# Side-chain replacements in a minibinder against a TfoX C-terminal domain

The target is a TfoX C-terminal domain-containing protein, and the sequence used here may be just one domain of it. The site is mostly helical, with a few loop residues, and combines exposed backbone, hydrophobic side chains and several lysines.

Target sequence: MNDELLNLKNLGKTSTQWLHAVGIHSATDLRRLGSVGAYRAVRARGFRASKVLLYAIEGALLDVHWNELSPDHKAALLGELETFPVRNKS

Starting minibinder, 93 residues: SGEEVVRRIERRAERLIAEARRAGLTPLLSAARDARRLIRRLRRGISARSIERALRELRRIARRPMPESEMLALGEFIEDAAAELRRLARALQ

Predicted structure:
Amino acid sequence: MNDELLNLKNLGKTSTQWLHAVGIHSATDLRRLGSVGAYRAVRARGFRASKVLLYAIEGALLDVHWNELSPDHKAALLGELETFPVRNKS
Amino acid sequence: SGEEVVRRIERRAERLIAEARRAGLTPLLSAARDARRLIRRLRRGISARSIERALRELRRIARRPMPESEMLALGEFIEDAAAELRRLARALQ
């Protein structure tokens, strides 16, 4: 059984393993949670995912390379993340 | 100060270079060295225009193909540096 998430842009072995660990196994699951929701789940599990993962997931859902997201788009994602705080050790 | 901000970014690039060299991560090492070079050039003349040039160059470096773990590390450095540089450019206007 191979990994549907690996077919998406920006996602690789590390990011898909983290997504699987938090119960996200398909593009449908990922769309349902959205990039912010998925990123939160990964961080809440204790994985040290940077904000680049947030952008990578958003790009995967939009079928674009994460670096092609505009600065305003990236800022909007971070703003949404701050509305629902992520558990953080520091 | 603007010089302090840019010096801090350069130090982060140097740490990334050291990590990449130690781990034998050639794509990351090459990209981090290029990023350090443009940051060092920026130290010689900090202005809104030179910062905008540096931001464009950082964007180009971020598009380089590389293994995912290296892309994540490089991207984190670049996004943090870009945010600081944008803030500095605003302060200089």

At the start, binder helix 3 lies against target N67 and E68. Binder helix 4 covers target G12 to S15, the hydrophobic V52, Y55, W66 and P71, and the lysines K51 and K74. Both chains have an E68, so watch which is meant.

All structures and outcomes here are computed by a structure prediction model rather than measured, and real binding may differ. Each variant is made from the best design so far.

## 1. E79Q

In the E79Q variant, the bond with the target is predicted to be weaker than in the starting design. On binder helix 4, E79 rests against target Y55, W66 and K74 and forms a salt bridge with that lysine. Glutamine has a similar shape but no charge, so losing the bridge is a plausible cause, although the variant cannot be placed reliably enough to check. E79 stays.

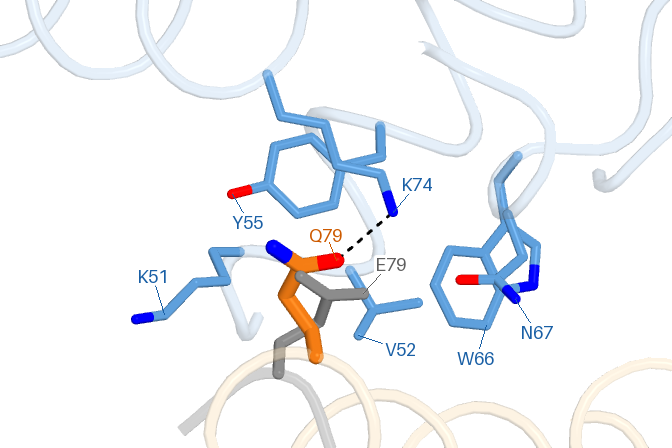
E79Q, with the old side chain in gray, the new one in orange, and target residues including Y55, W66 and K74 in blue. In every panel, a dashed line is a polar contact in that particular model; only those that persist from model to model count as bonds in the text.

## 2. L72F

Modelling L72F suggests better binding to the target. The leucine, on helix 4, contacts only target V52, whereas phenylalanine reaches L53 as well. The larger ring probably buries more of this hydrophobic patch. L72F is carried forward.

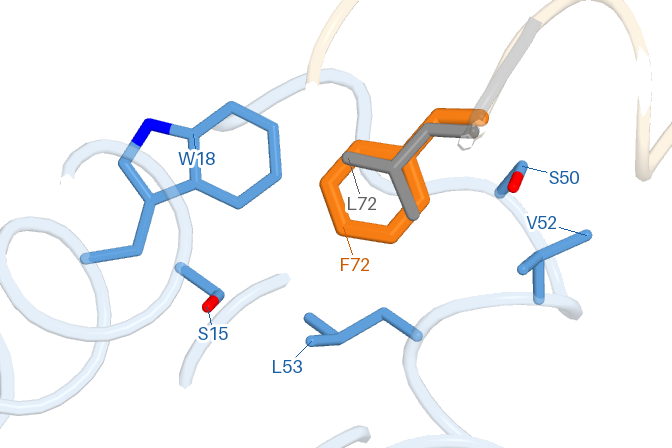
L72F beside target S15, W18, V52 and L53.

## 3. E76P

For the E76P variant, we'd expect binding to be weaker than in the best design so far. Contact shifts from target S50 to V52, and binder R63 gains packing against target E68. Proline lacks a backbone NH and tends to disrupt helices, so strain in helix 4 may outweigh those contacts. E76 stays.

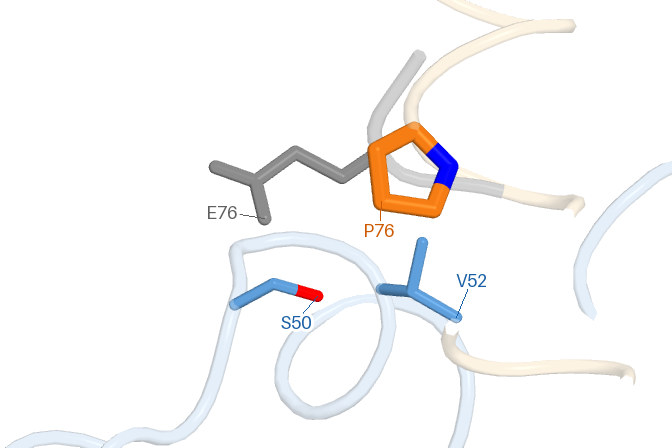
E76P with target S50 and V52.

## 4. R59Y

With R59Y, predicted recognition of the target is about the same. R59, on helix 3, hydrogen-bonds to target N67 through its backbone, while tyrosine only grazes target N67 and K74. Neither large side chain seems to contribute much, and the replacement is not kept.

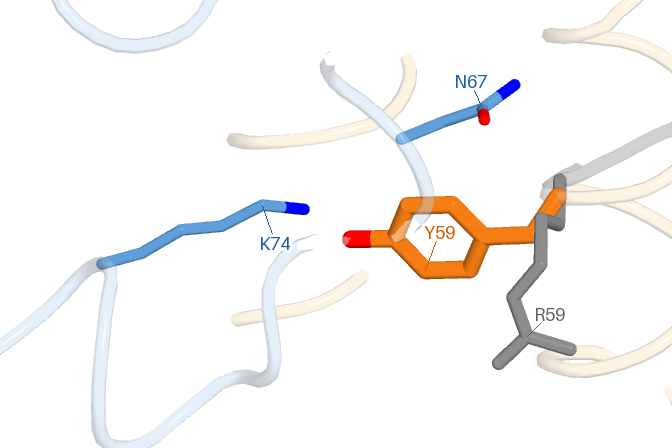
R59Y near target N67 and K74.

## 5. Q93R

In the Q93R variant, the modelled interaction is about as strong as in the best design so far. This is the binder's last residue, in a loop, and neither side chain makes lasting contact with the target. The added charge apparently has no partner, and Q93 stays.

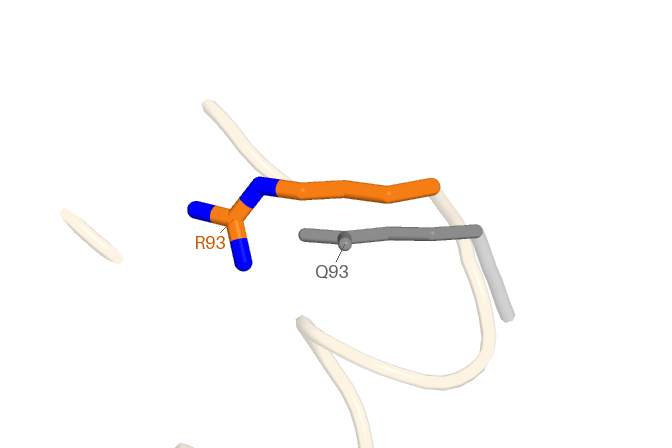
Q93R, with no target residue close enough to draw.

## 6. R59S

The prediction for R59S points to better binding. Serine hydrogen-bonds to target N67, where arginine uses only its backbone. Further along helix 3, binder A62 gains contact with target W66, and binder R63 gains a hydrogen bond to N67. A small hydroxyl side chain may let the helix settle more snugly. R59S joins L72F.

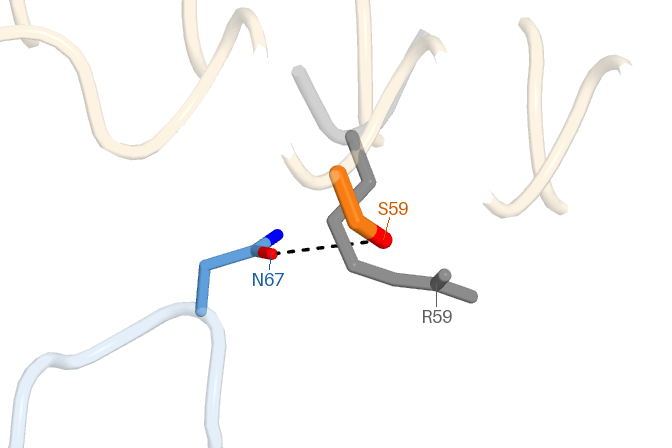
R59S next to target N67.

## 7. E68W

For E68W, we'd expect far weaker binding than in the best design so far. Binder E68, on helix 4, hydrogen-bonds to the backbone of target G12, K13, T14 and S15, and to the S15 side chain. A target helix begins here, and the free NH groups at a helix start suit a carboxylate. Bulky tryptophan cannot accept those bonds, which likely explains the drop, though the variant has no reliable placement. It is discarded.

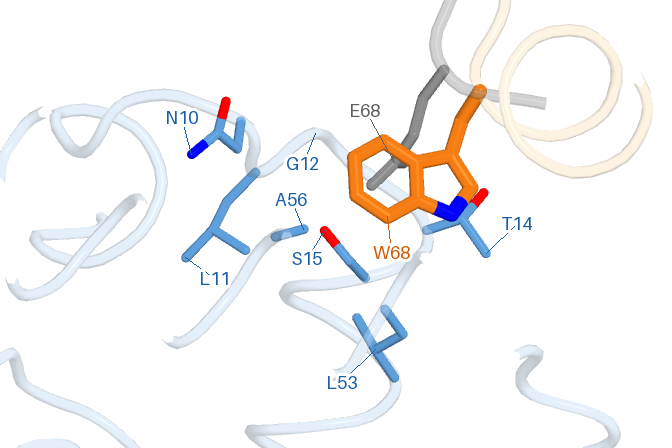
E68W among target residues including N10, G12, T14 and S15.

## 8. F72L

With F72L, recognition of the target is predicted to be poorer. Going back to leucine keeps the contact with target V52 and gives up L53. This supports the idea that the ring's extra reach matters, now with binder S59 in place too. F72 stays.

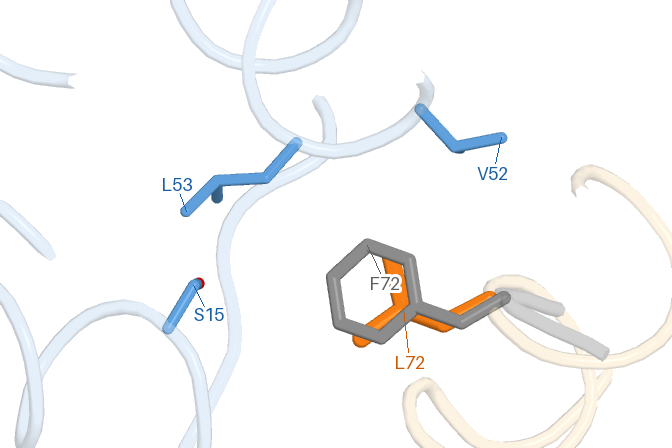
F72L with target S15, V52 and L53.

## 9. S59E

In the S59E variant, the computed interaction is far weaker than in the best design so far. Serine's hydrogen bond to target N67 gives way to a backbone one, and binder R63 loses both its bond to N67 and its contact with target H65. Length alone is an incomplete explanation, since arginine is also long and trails serine by less, so the negative charge may add to the cost. S59 stays.

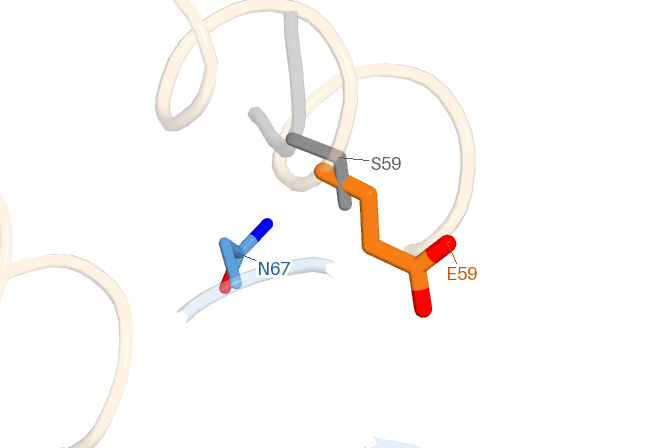
S59E beside target N67.

## 10. S59A

Modelling S59A suggests poorer binding. Alanine hardly reaches target N67, and the hydrogen bonds to that residue from binder positions 59 and 63 both disappear. Because alanine is serine without the hydroxyl, the comparison implies that small size is not enough and the hydroxyl itself helps. Serine is retained.

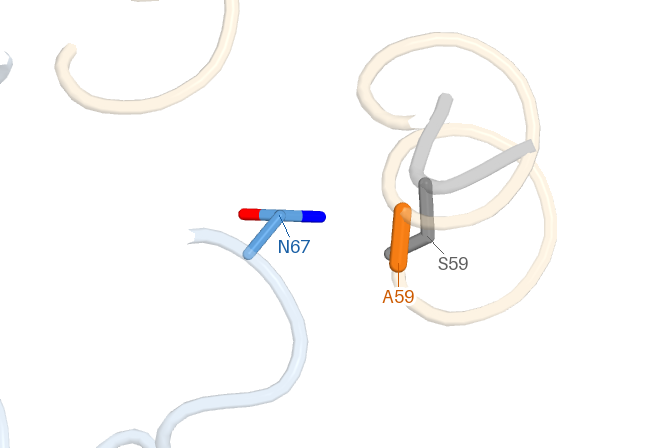
S59A with target N67.

## 11. A62K

For A62K, we'd expect weaker binding than in the best design so far. Like alanine, lysine sits against target W66 and N67, and it adds a hydrogen bond to N67. However, it brings a positive charge close to target K74. Binder S59 and R63 also lose their bonds to N67, and R63 comes off target H65. Repulsion and crowding along helix 3 probably outweigh the new bond, and A62 stays.

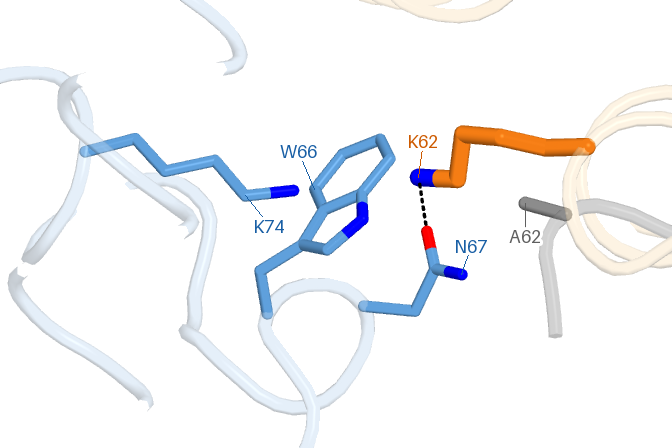
A62K near target W66, N67 and K74.

## 12. F72Y

In the F72Y variant, predicted recognition of the target is essentially unchanged. Tyrosine covers target V52 and L53 just as phenylalanine does, which suggests the ring is the useful part. Binder E79 picks up a hydrogen bond to target N67 without evident benefit. F72 is retained.

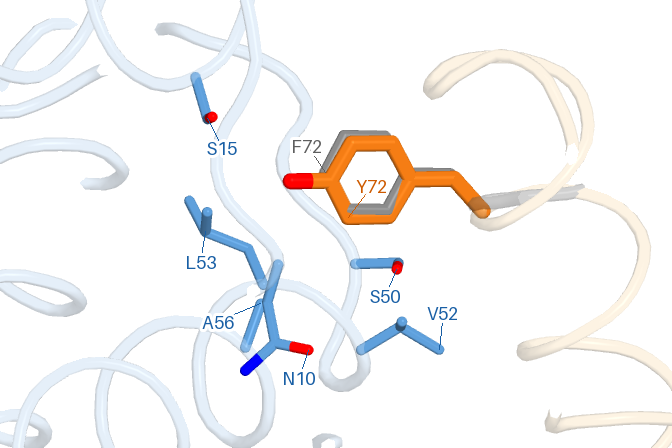
F72Y among target residues including S15, V52, L53 and A56.

## 13. E76Q

With E76Q, the bond with the target is predicted to be weaker than in the best design so far. Glutamate and glutamine both merely brush target S50 and V52, so the contacts don't explain the difference. E76 stays.

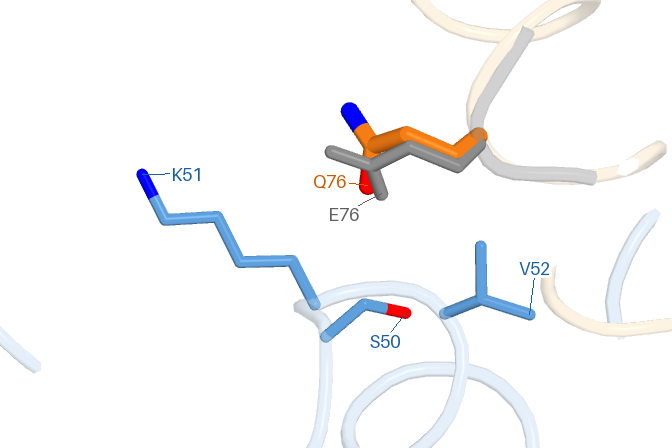
E76Q near target S50, K51 and V52.

## 14. E68D

The prediction for binder E68D points to far better binding. Aspartate keeps the hydrogen bonds to the backbone of target G12, T14 and S15 and to the S15 side chain, while giving up the bond to K13 and the packing against S15. A shorter contact list does not itself explain such a gain. One possibility is that the shorter, less flexible side chain holds its carboxylate at the helix start with less strain. E68D is carried forward with R59S and L72F.

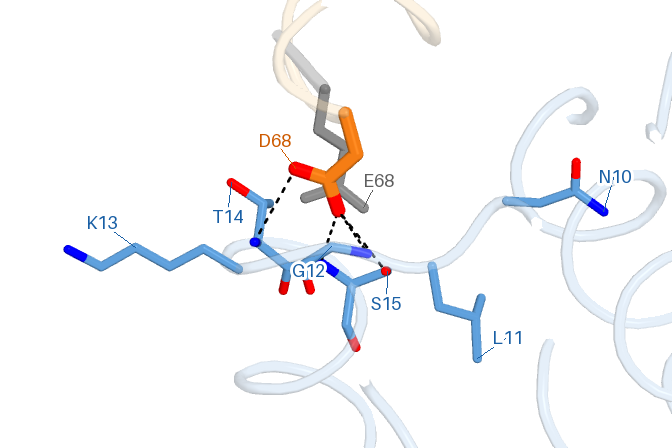
E68D beside the target stretch from N10 to S15.

## 15. G75N

For G75N, we'd expect binding to be far weaker than in the best design so far. The glycine, on helix 4, only skims target V52 and W66. Asparagine presses on both, and binder E76 gains contact with target S50. Meanwhile, binder S59 loses its bond to target N67, and binder A62 comes off W66 and N67. The added side chain seems to act as a wedge that lifts helix 3 away. G75 stays.

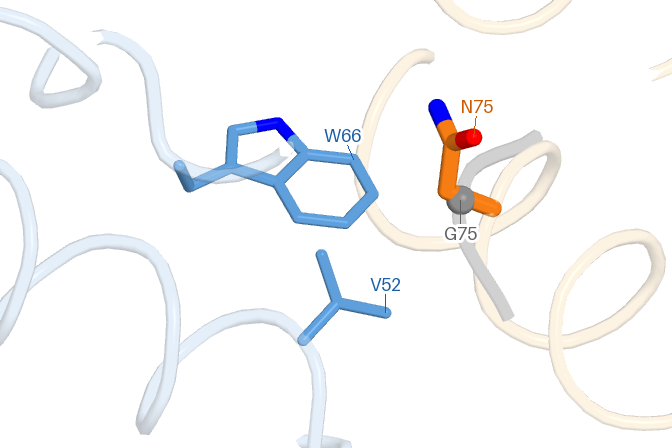
G75N with target V52 and W66.

## 16. A62E

With A62E, modelled recognition of the target is poorer. Glutamate keeps alanine's contact with target W66 but not with N67, and binder R63 loses its hydrogen bond to N67. Since long side chains of either charge do worse here, limited room is the simplest reading. Alanine is retained.

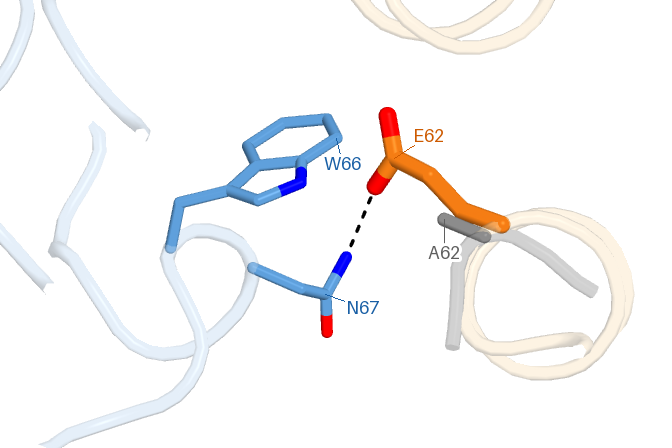
A62E beside target W66 and N67.

## 17. M71A

In the M71A variant, the predicted interaction is about as strong as in the best design so far. Trimming this helix 4 methionine removes most of its contact with target W66, while binder F72 gains contact with target A56. Either the methionine contributes little or the new packing compensates. The replacement is not kept.

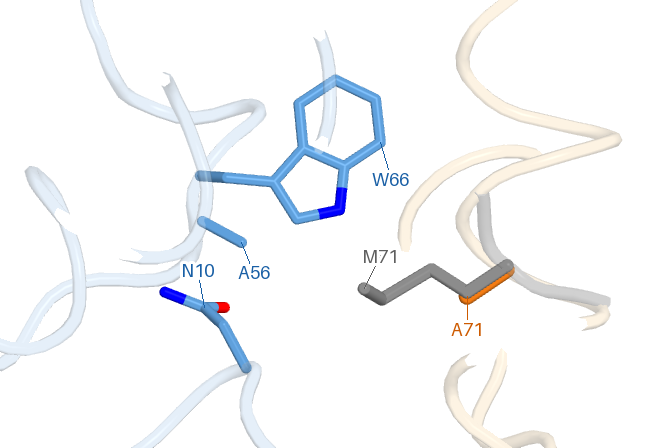
M71A near target N10, A56 and W66.

## 18. M71L

Modelling M71L suggests poorer binding. Leucine still lies against target W66, but binder R63 loses its hydrogen bond to target N67. Given that alanine is tolerated, the trouble is more likely leucine's branched shape than any shortage of hydrophobic contact. M71 stays.

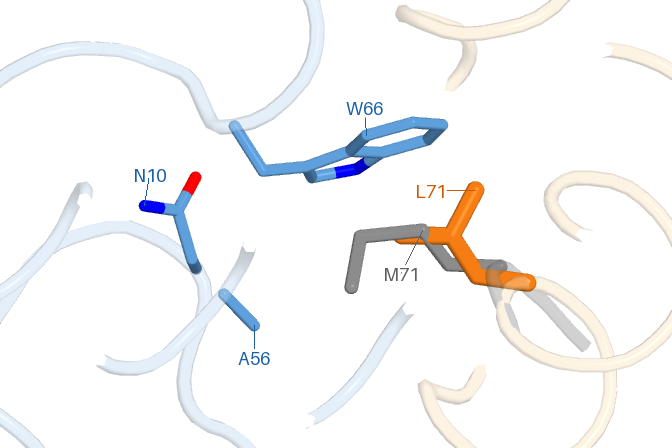
M71L with target N10, A56 and W66.

## 19. E76L

For E76L, we'd expect binding on par with the best design so far. Glutamate only grazes target S50 and V52, whereas leucine makes fuller contact with target S50 and K51. A negative charge is evidently not essential here, and the extra packing may make up for whatever is lost with glutamine. E76 is retained.

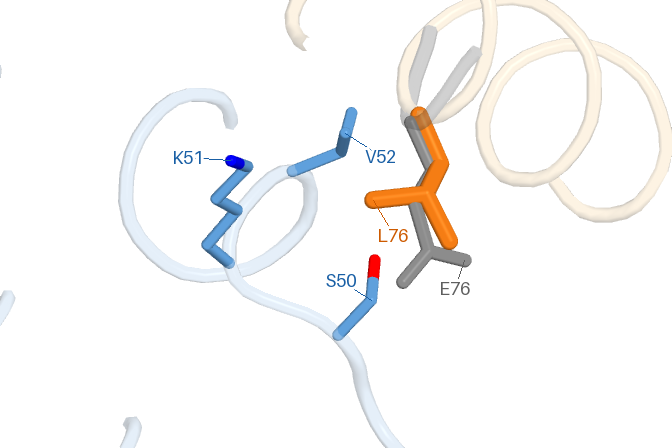
E76L beside target S50, K51 and V52.

## The resulting design

The best design overall carries R59S, E68D and L72F. It is predicted to bind far better than the starting design, and its interface is modelled with confidence.

Final sequence: SGEEVVRRIERRAERLIAEARRAGLTPLLSAARDARRLIRRLRRGISARSIERALRELSRIARRPMPDSEMFALGEFIEDAAAELRRLARALQ

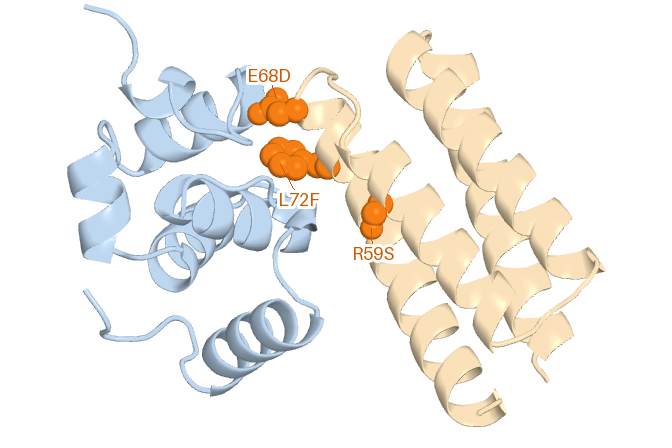
The whole final complex, with the target in pale blue, the binder in pale orange and the side chains that differ from the start as orange spheres.

## What this target wants from a binder

On helix 4, the predictions favor a carboxylate at binder position 68 to meet the exposed backbone around target G12 to S15, with aspartate well ahead of glutamate. They also favor an aromatic ring at 72, either phenylalanine or tyrosine, over target V52 and L53, and glutamate at 79 opposite target K74. Binder D80 pairs with target K51 and binder R86 rests on target P71, but neither is tested by a replacement.

On helix 3, the preferred arrangement centers on target N67. Serine at binder position 59 hydrogen-bonds to it, alanine at 62 fits against it and W66, and R63 supplies a further hydrogen bond. Every variant that loses that R63 bond is predicted to bind more weakly.

The predictions argue against tryptophan at binder position 68, glutamate at 59 and asparagine in place of G75 most of all. They also disfavor long charged residues at 62, alanine at 59, leucine at 71 or 72, glutamine at 79, and proline or glutamine at 76. Alanine at 71, leucine at 76 and arginine at 93 are tolerated without a predicted gain. When a replacement adds contacts, check what its neighbors lose, because the models favor keeping both helices seated together.